User: The target is a proline racemase family protein from Actinomycetes.

Target sequence: MRWATEDWHTAGEPFRIAEGVPTHGATVAERRVEAMTGEADAVRRFLCLEPRGHDDMYGGFVTPPDDDGADFGVLFWHKDGFSTACGHGTMALGAWAVRTGRVAAPDDGEAVVTIDV

Starting binder sequence: RVRVVEDEENDPAFYDARRMILIIITPDDYLIIIEDGRNIRIIRRRNPERIDLDENYSREELEEIARAYLRGRGRGRRVFGRRRRIFDDDN

Here is the predicted structure of the unmutated complex.
């Protein structure tokens, strides 16, 4: 299997973004529960633990949103499993979404990136 | 095995984790990123030469706003970067 990631850091705080990781469930919350014992947990361990990651590695799997009210969903993870919050990770995802063109931001203006967790 | 794609950017940034504010300053744009629950507000100034058109903030004004949001932080870290990686586990 080949995994492409976008590895971000904010003042030394790492955040590894991956897309295309299989998850199952109708909502992000359901996918997070399934991921704890499913295929996504194996991918988390692969990307998070040494030699590919380290004890301070944080990341997120980008998923579809729950509905049209968000731009995408995310399963935050770290060495101990999945979680619902990661402050520097959320900001990295916002920057990532704009810089990759997933969310349009005007040249001089404001955009909002909405993420389901 | 790990393959690193050499598409790396490092930009000056001011980060306040307590207030959930990140300000990224590049030659091409300024991004002020404010986390508010599941919403992330992003204020973009893509053309720095045009920012001083009074209806938008100048670079100096953005830095003042950043300092106001970061008050009490002390010396901020100034690096925000990304790197693309490819991990191949089927060897």

Every structure and binding outcome here is a computed prediction, not a measurement.

Does the binder mutation Asp88→Val make predicted binding more or less avid?

Reply: Asp88 has no contacts to cite, since the starting binder cannot be placed reliably on the target. The mutant is predicted to bind more avidly and becomes the running best. Val88 just grazes target Met1, Arg2 and Phe46. Valine suits a strand better than aspartate does, which may help settle this one.

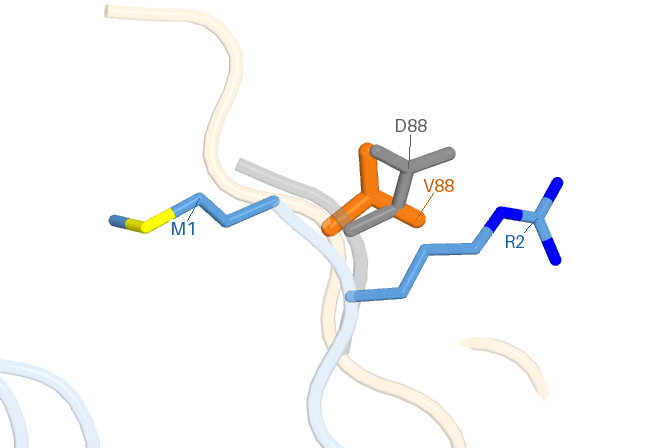
Asp88→Val near target Met1 and Arg2, with the old side chain gray, the new one orange and target residues blue. In every panel, a dashed line is a polar contact in that particular model; some don't hold up in repeat predictions, and the text doesn't count them.

User: Binder Ile43 rests against target Glu110. Is predicted binding up, down or flat after Ile43→Phe?

Reply: Flat, so Ile43 stays. The ring rests on the same glutamate, and extra bulk apparently adds little there. Nearby backbone hydrogen bonds rearrange, and binder Glu9 loses its salt bridge to target Arg99.

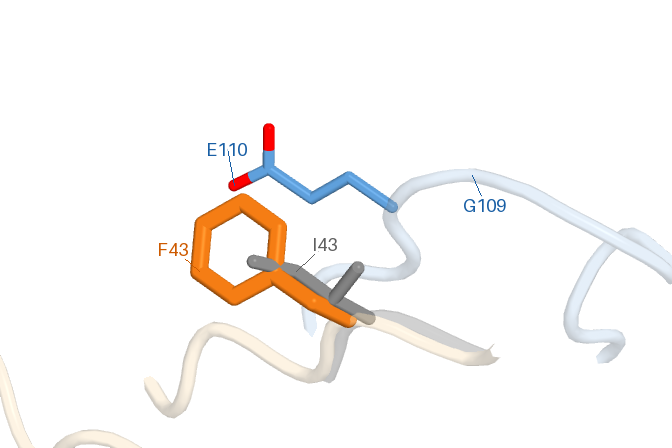
Ile43→Phe beside target Gly109 and Glu110.

User: Binder Arg3 has no consistent contact with the target. Does Arg3→Ile give better predicted affinity than the running best?

Reply: No, about equal, and it is not kept. Isoleucine finds no lasting partner either, which probably explains the indifference, though binder Ile42 slips off target Val113.

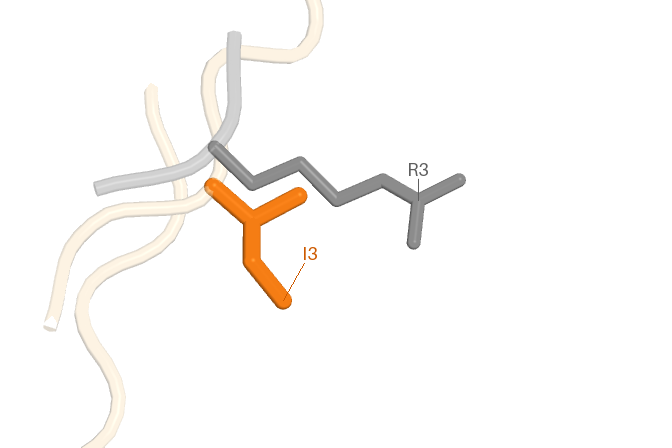
Arg3→Ile, with no target residue close enough to show.

User: Binder Asp11 forms a salt bridge with target Arg99, and binder Ile21 brushes target Met91. How do Asp11→Glu and Ile21→Ala together affect predicted binding?

Reply: It stays flat, and neither is kept. Glu11 preserves the bridge, while Ala21 gives up a marginal contact. Binder Glu9, Tyr15 and Met20 also lose contacts, at no evident cost.

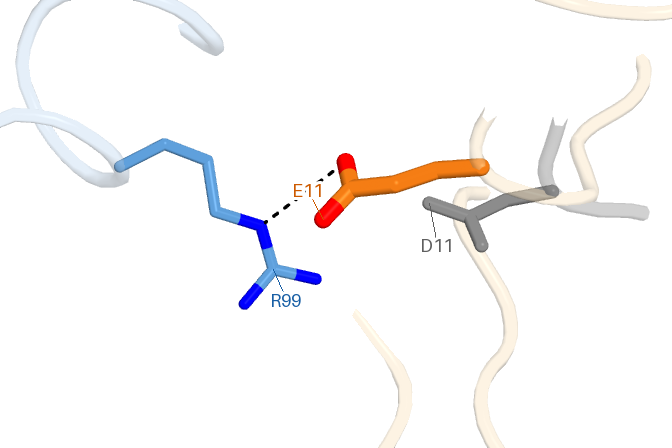
Asp11→Glu beside target Arg99.

User: Binder Ile40 packs against target Thr90, Gly94, Val113 and Ile115, and pairs its backbone with that valine. Is the Ile40→Phe mutant predicted to bind more or less avidly?

Reply: Less avidly, so Ile40 stays. The mutant no longer has a dependable position on the target. Isoleucine fits between a target helix and strand, where a rigid ring is probably too large to let the backbones pair.

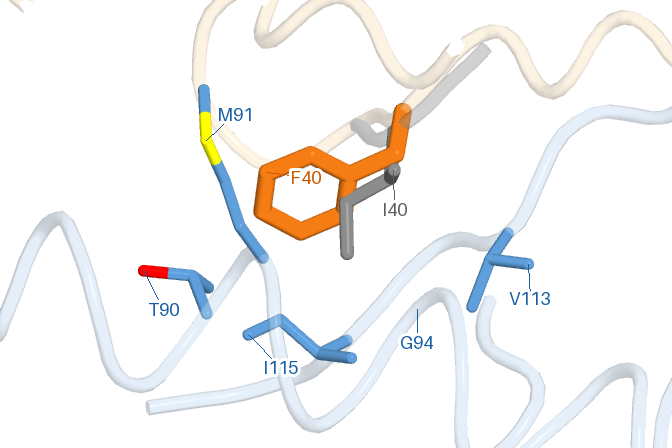
Ile40→Phe among target Thr90, Met91, Gly94, Val113 and Ile115.

User: Binder Glu9, in a loop, makes a salt bridge with target Arg99. Up, down or flat after Glu9→Asp?

Reply: Flat in the prediction, and Glu9 stays. The shorter aspartate makes no lasting target contact. This bridge has now disappeared in several mutants without a net penalty, so it probably contributes little.

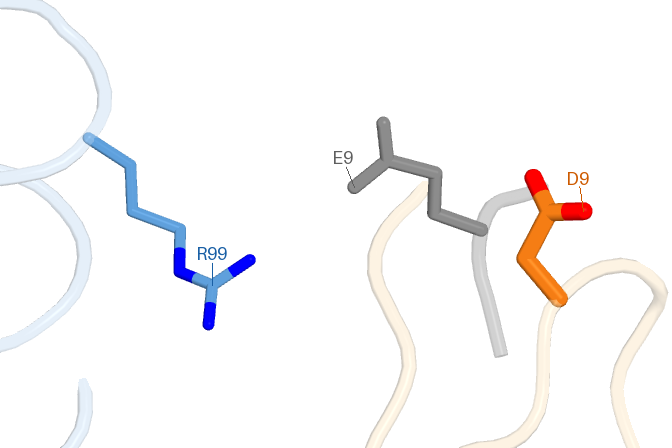
Glu9→Asp near target Arg99.

User: Binder Ile42 lies against target Gly94, Val98 and Val113, with a backbone hydrogen bond to target Ala111. Does Ile42→Leu improve predicted affinity?

Reply: No, predicted affinity is poorer, and Ile42 stays. The binder's placement becomes uncertain. Leucine is the same size but branches farther from the backbone, so this site likely prefers a beta-branched residue, one that forks at the first side-chain carbon and favors a strand.

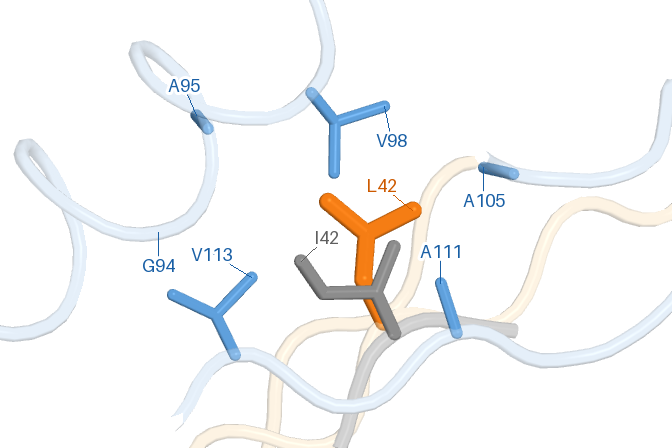
Ile42→Leu among target Gly94, Val98, Ala111 and Val113.

User: Binder Glu35 touches target Thr90 and Met91. Binder Phe87 pairs its backbone with target Trp3 and contacts target Thr5, Arg16, Phe46, Leu47 and Arg52. Which way does predicted binding go with Glu35→Leu plus Phe87→Val?

Reply: Up, and both join the running best. Leu35 keeps the glutamate's contacts and adds target Gly87, plausibly suiting this uncharged helix face better. Val87 touches only target Arg2, but binder Arg84 and Ile86 gain backbone hydrogen bonds to target Asp7 and Thr5. Losing the ring may let the strand realign along the target, although neither mutation can be credited alone.

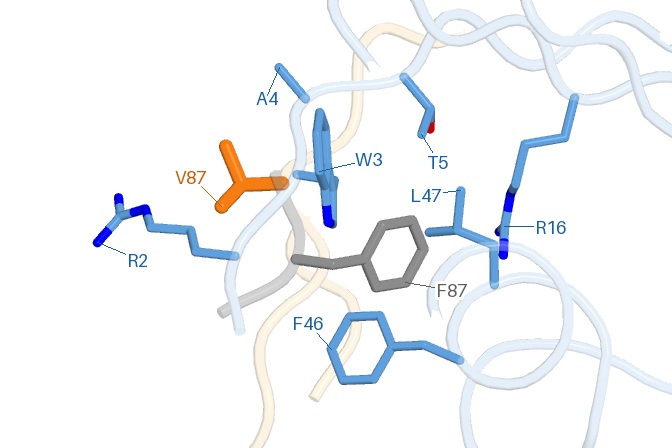
Phe87→Val with target Arg2, Trp3, Thr5, Arg16, Phe46 and Leu47.

User: Binder Met20 only skims target Met91, and Leu62, in the binder's helix, has no regular target contact. Do Met20→Asp and Leu62→Ile make predicted binding more or less avid?

Reply: It is about equally avid, and neither is kept. Asp20 still skims the methionine and Ile62 finds no partner, so both seem too peripheral to matter much.

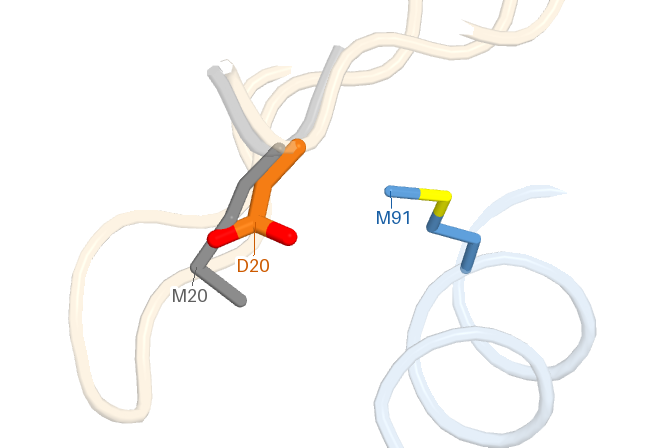
Met20→Asp near target Met91.

User: Binder Asn39 touches target Val112 and hydrogen-bonds to target Thr114, while binder Asp89 leans on target Arg2. Is predicted binding up, down or flat after Asn39→Arg with Asp89→Glu?

Reply: Down, so both are dropped. Glu89 gains a salt bridge to target Arg2, and Arg39 still touches the valine but loses the threonine hydrogen bond. Binder Arg38 also leaves that threonine, and binder Leu35 leaves target Gly87 and Met91. Loosening here may outweigh the gains, though the two mutations cannot be separated.

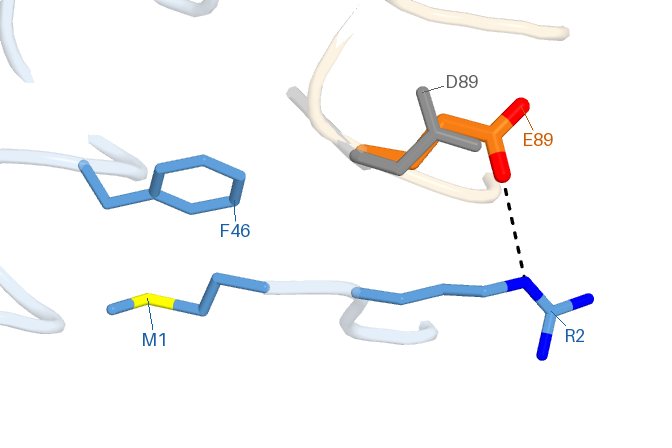
Asp89→Glu beside target Met1, Arg2 and Phe46.

User: Binder Ile33 sits on Met91 and Ala95 of a target helix. Does Ile33→Leu give better predicted affinity?

Reply: No, about equal, and Ile33 stays. Leu33 covers target Gly94 and Ala95 instead, while binder Ile40 loses target Gly94 and binder Leu35 loses target Gly87. The nonpolar packing seems to be redistributed without a net gain.

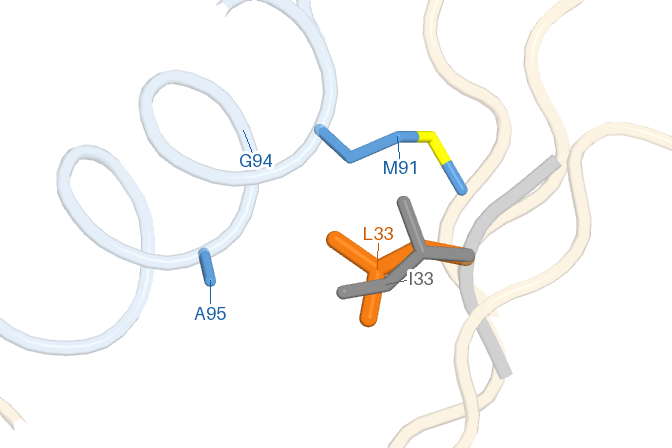
Ile33→Leu against target Met91, Gly94 and Ala95.

User: Binder Ile86 pairs its backbone with target Thr5 and touches target Asp7, and binder Met20 grazes target Met91. How does predicted binding respond to Met20→Asn with Ile86→Glu?

Reply: It is flat, and neither is kept. Asn20 remains marginal. Glu86 forms a salt bridge with target Arg2, but binder positions 84, 86 and 88 lose their backbone bonds to target Asp7, Thr5 and Trp3. The bridge and new contacts elsewhere, including binder Phe80 against target Trp8, may offset the lost pairing.

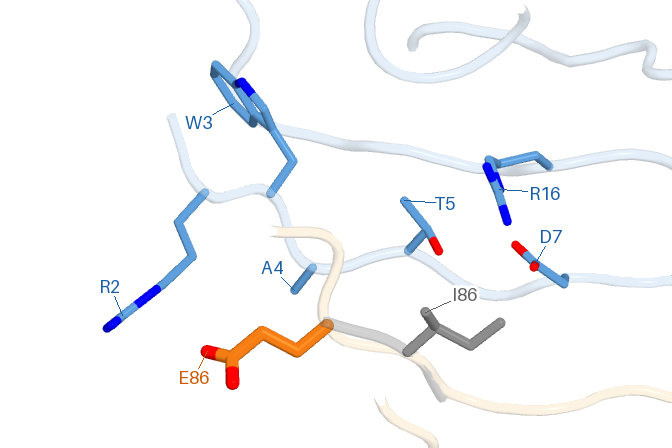
Ile86→Glu with target Arg2, Trp3, Thr5, Asp7 and Arg16.

User: In the current running best, binder Arg3 lies near target Arg2, another positive charge. Is Arg3→Ile predicted to bind more or less avidly in this setting?

Reply: About equally, so Arg3 stays. Isoleucine removes the like-charge pairing but makes no lasting contact. Any repulsion is probably weak, as flexible arginines can turn away from each other.

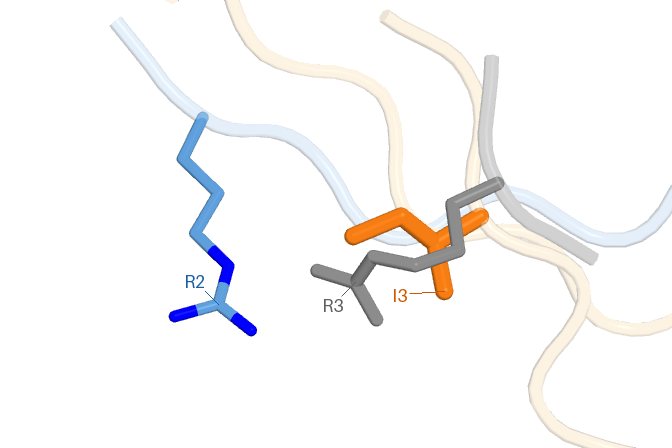
Arg3→Ile near target Arg2.

User: Binder Val2 contacts target Arg52, and binder Met20 is still at the fringe of target Met91. Up, down or flat after Val2→Gln with Met20→Arg?

Reply: Flat by prediction, and neither is kept. Gln2 holds the contact and adds hydrogen bonds to target Arg16 and the backbone of target Arg52, while Arg20 remains marginal. The new bonds may merely replace bonds to water.

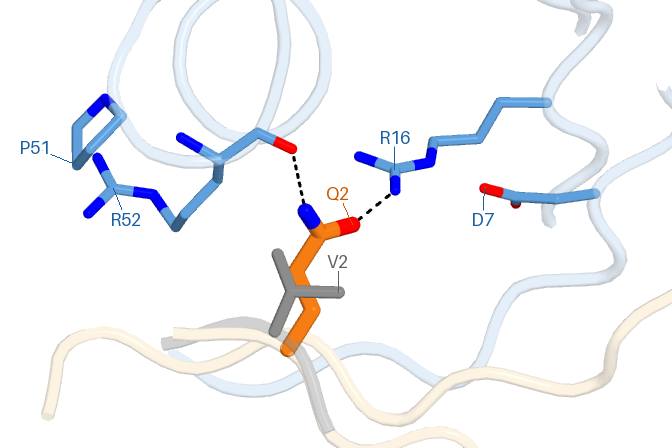
Val2→Gln with target Asp7, Arg16, Pro51 and Arg52.

User: Starting from those same contacts, binder Met20 near target Met91 and binder Ile86 on target Thr5 and Asp7, do Met20→Gly and Ile86→Val give better predicted affinity?

Reply: Yes, predicted affinity is better, and both enter the running best. Gly20 hardly reaches the methionine, and Val86 keeps the backbone bond to target Thr5 and the contact with target Asp7. These unchanged contacts do not explain the gain or show which mutation supplies it.

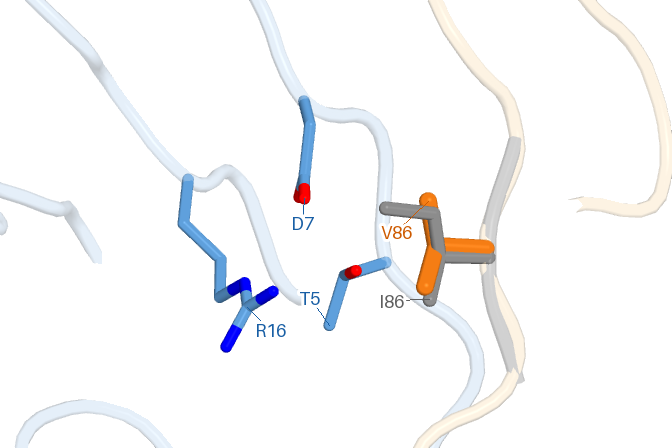
Ile86→Val beside target Thr5, Asp7 and Arg16.

User: Binder Gly81, in a strand, makes only glancing contact with target His9 and Thr10. What does Gly81→Val do to predicted binding?

Reply: It goes up by a large margin, and Val81 joins the running best. The new side chain packs against target Trp8 and Thr10, while binder Arg45 loses a hydrogen bond to the backbone of target Gly109. Valine probably both fills space that glycine leaves empty and stiffens the strand that pairs with the target.

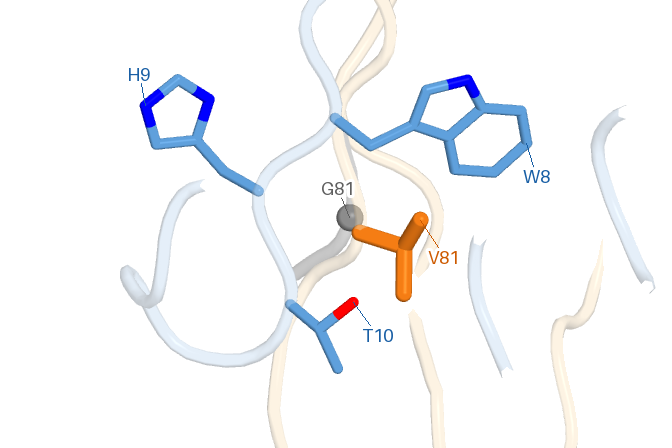
Gly81→Val against target Trp8, His9 and Thr10.

User: Binder Ile42 contacts target Gly94 and Val98 and pairs with target Ala111. Binder Arg44 touches target Ala105, forms a salt bridge with target Asp107, pairs with target Gly109 and lies near the positive target Arg99. Do Ile42→Val and Arg44→Gln make predicted binding more or less avid?

Reply: It is about equally avid, and neither is kept. Val42 retains the isoleucine's contacts, consistent with a preference for beta branching. Gln44 keeps the backbone pairing and hydrogen-bonds to the backbone of target Pro106. Losing the salt bridge may be balanced by that bond and by relief from the like charge.

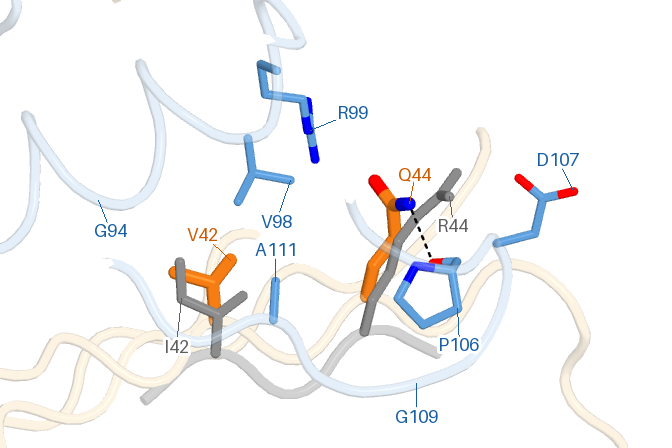
Arg44→Gln and Ile42→Val with target Gly94, Val98, Arg99, Pro106, Asp107, Gly109 and Ala111.

User: Which design is best overall, and what does this target want from a binder?

Reply: The best carries Met20→Gly, Glu35→Leu, Gly81→Val, Ile86→Val, Phe87→Val and Asp88→Val. It is predicted to bind far better than the start, with a confidently modelled interface.

Final binder sequence: RVRVVEDEENDPAFYDARRGILIIITPDDYLIIILDGRNIRIIRRRNPERIDLDENYSREELEEIARAYLRGRGRGRRVFVRRRRVVVDDN

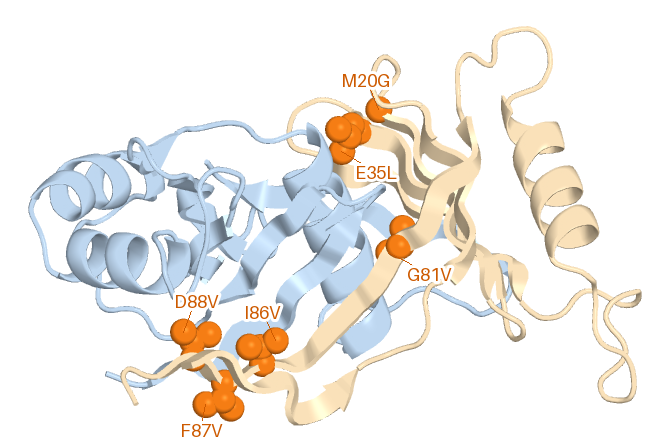
The final complex, with the target pale blue, the binder pale orange and side chains that differ from the start as orange spheres.

The predictions favor a binder that pairs backbones with two stretches of the target. Binder residues 80 to 90 run along target Ala11 back to Met1, and valine suits this stretch. The clearest cases are Val81, against target Trp8 and Thr10, and Val88, which ends up against target Phe46, Leu47 and Arg52. Valines at 86 and 87 also fit, though each arrives with another mutation.

Binder residues 38 to 44 pair with target Ile115 back to Gly109. Here the predictions favor isoleucine at 40 and isoleucine or valine at 42, packed against the target helix around Gly94. Nonpolar binder residues at 33 and 35 cover the same helix, and binder Asn39, with its hydrogen bond to target Thr114, seems worth keeping.

They disfavor phenylalanine at binder position 40, leucine at 42, glycine at 81, aspartate at 88, and Arg39 combined with Glu89. Added salt bridges and side-chain hydrogen bonds at the margins bring no predicted gain in these mutants, so the predictions favor securing strand pairing and close nonpolar fit first.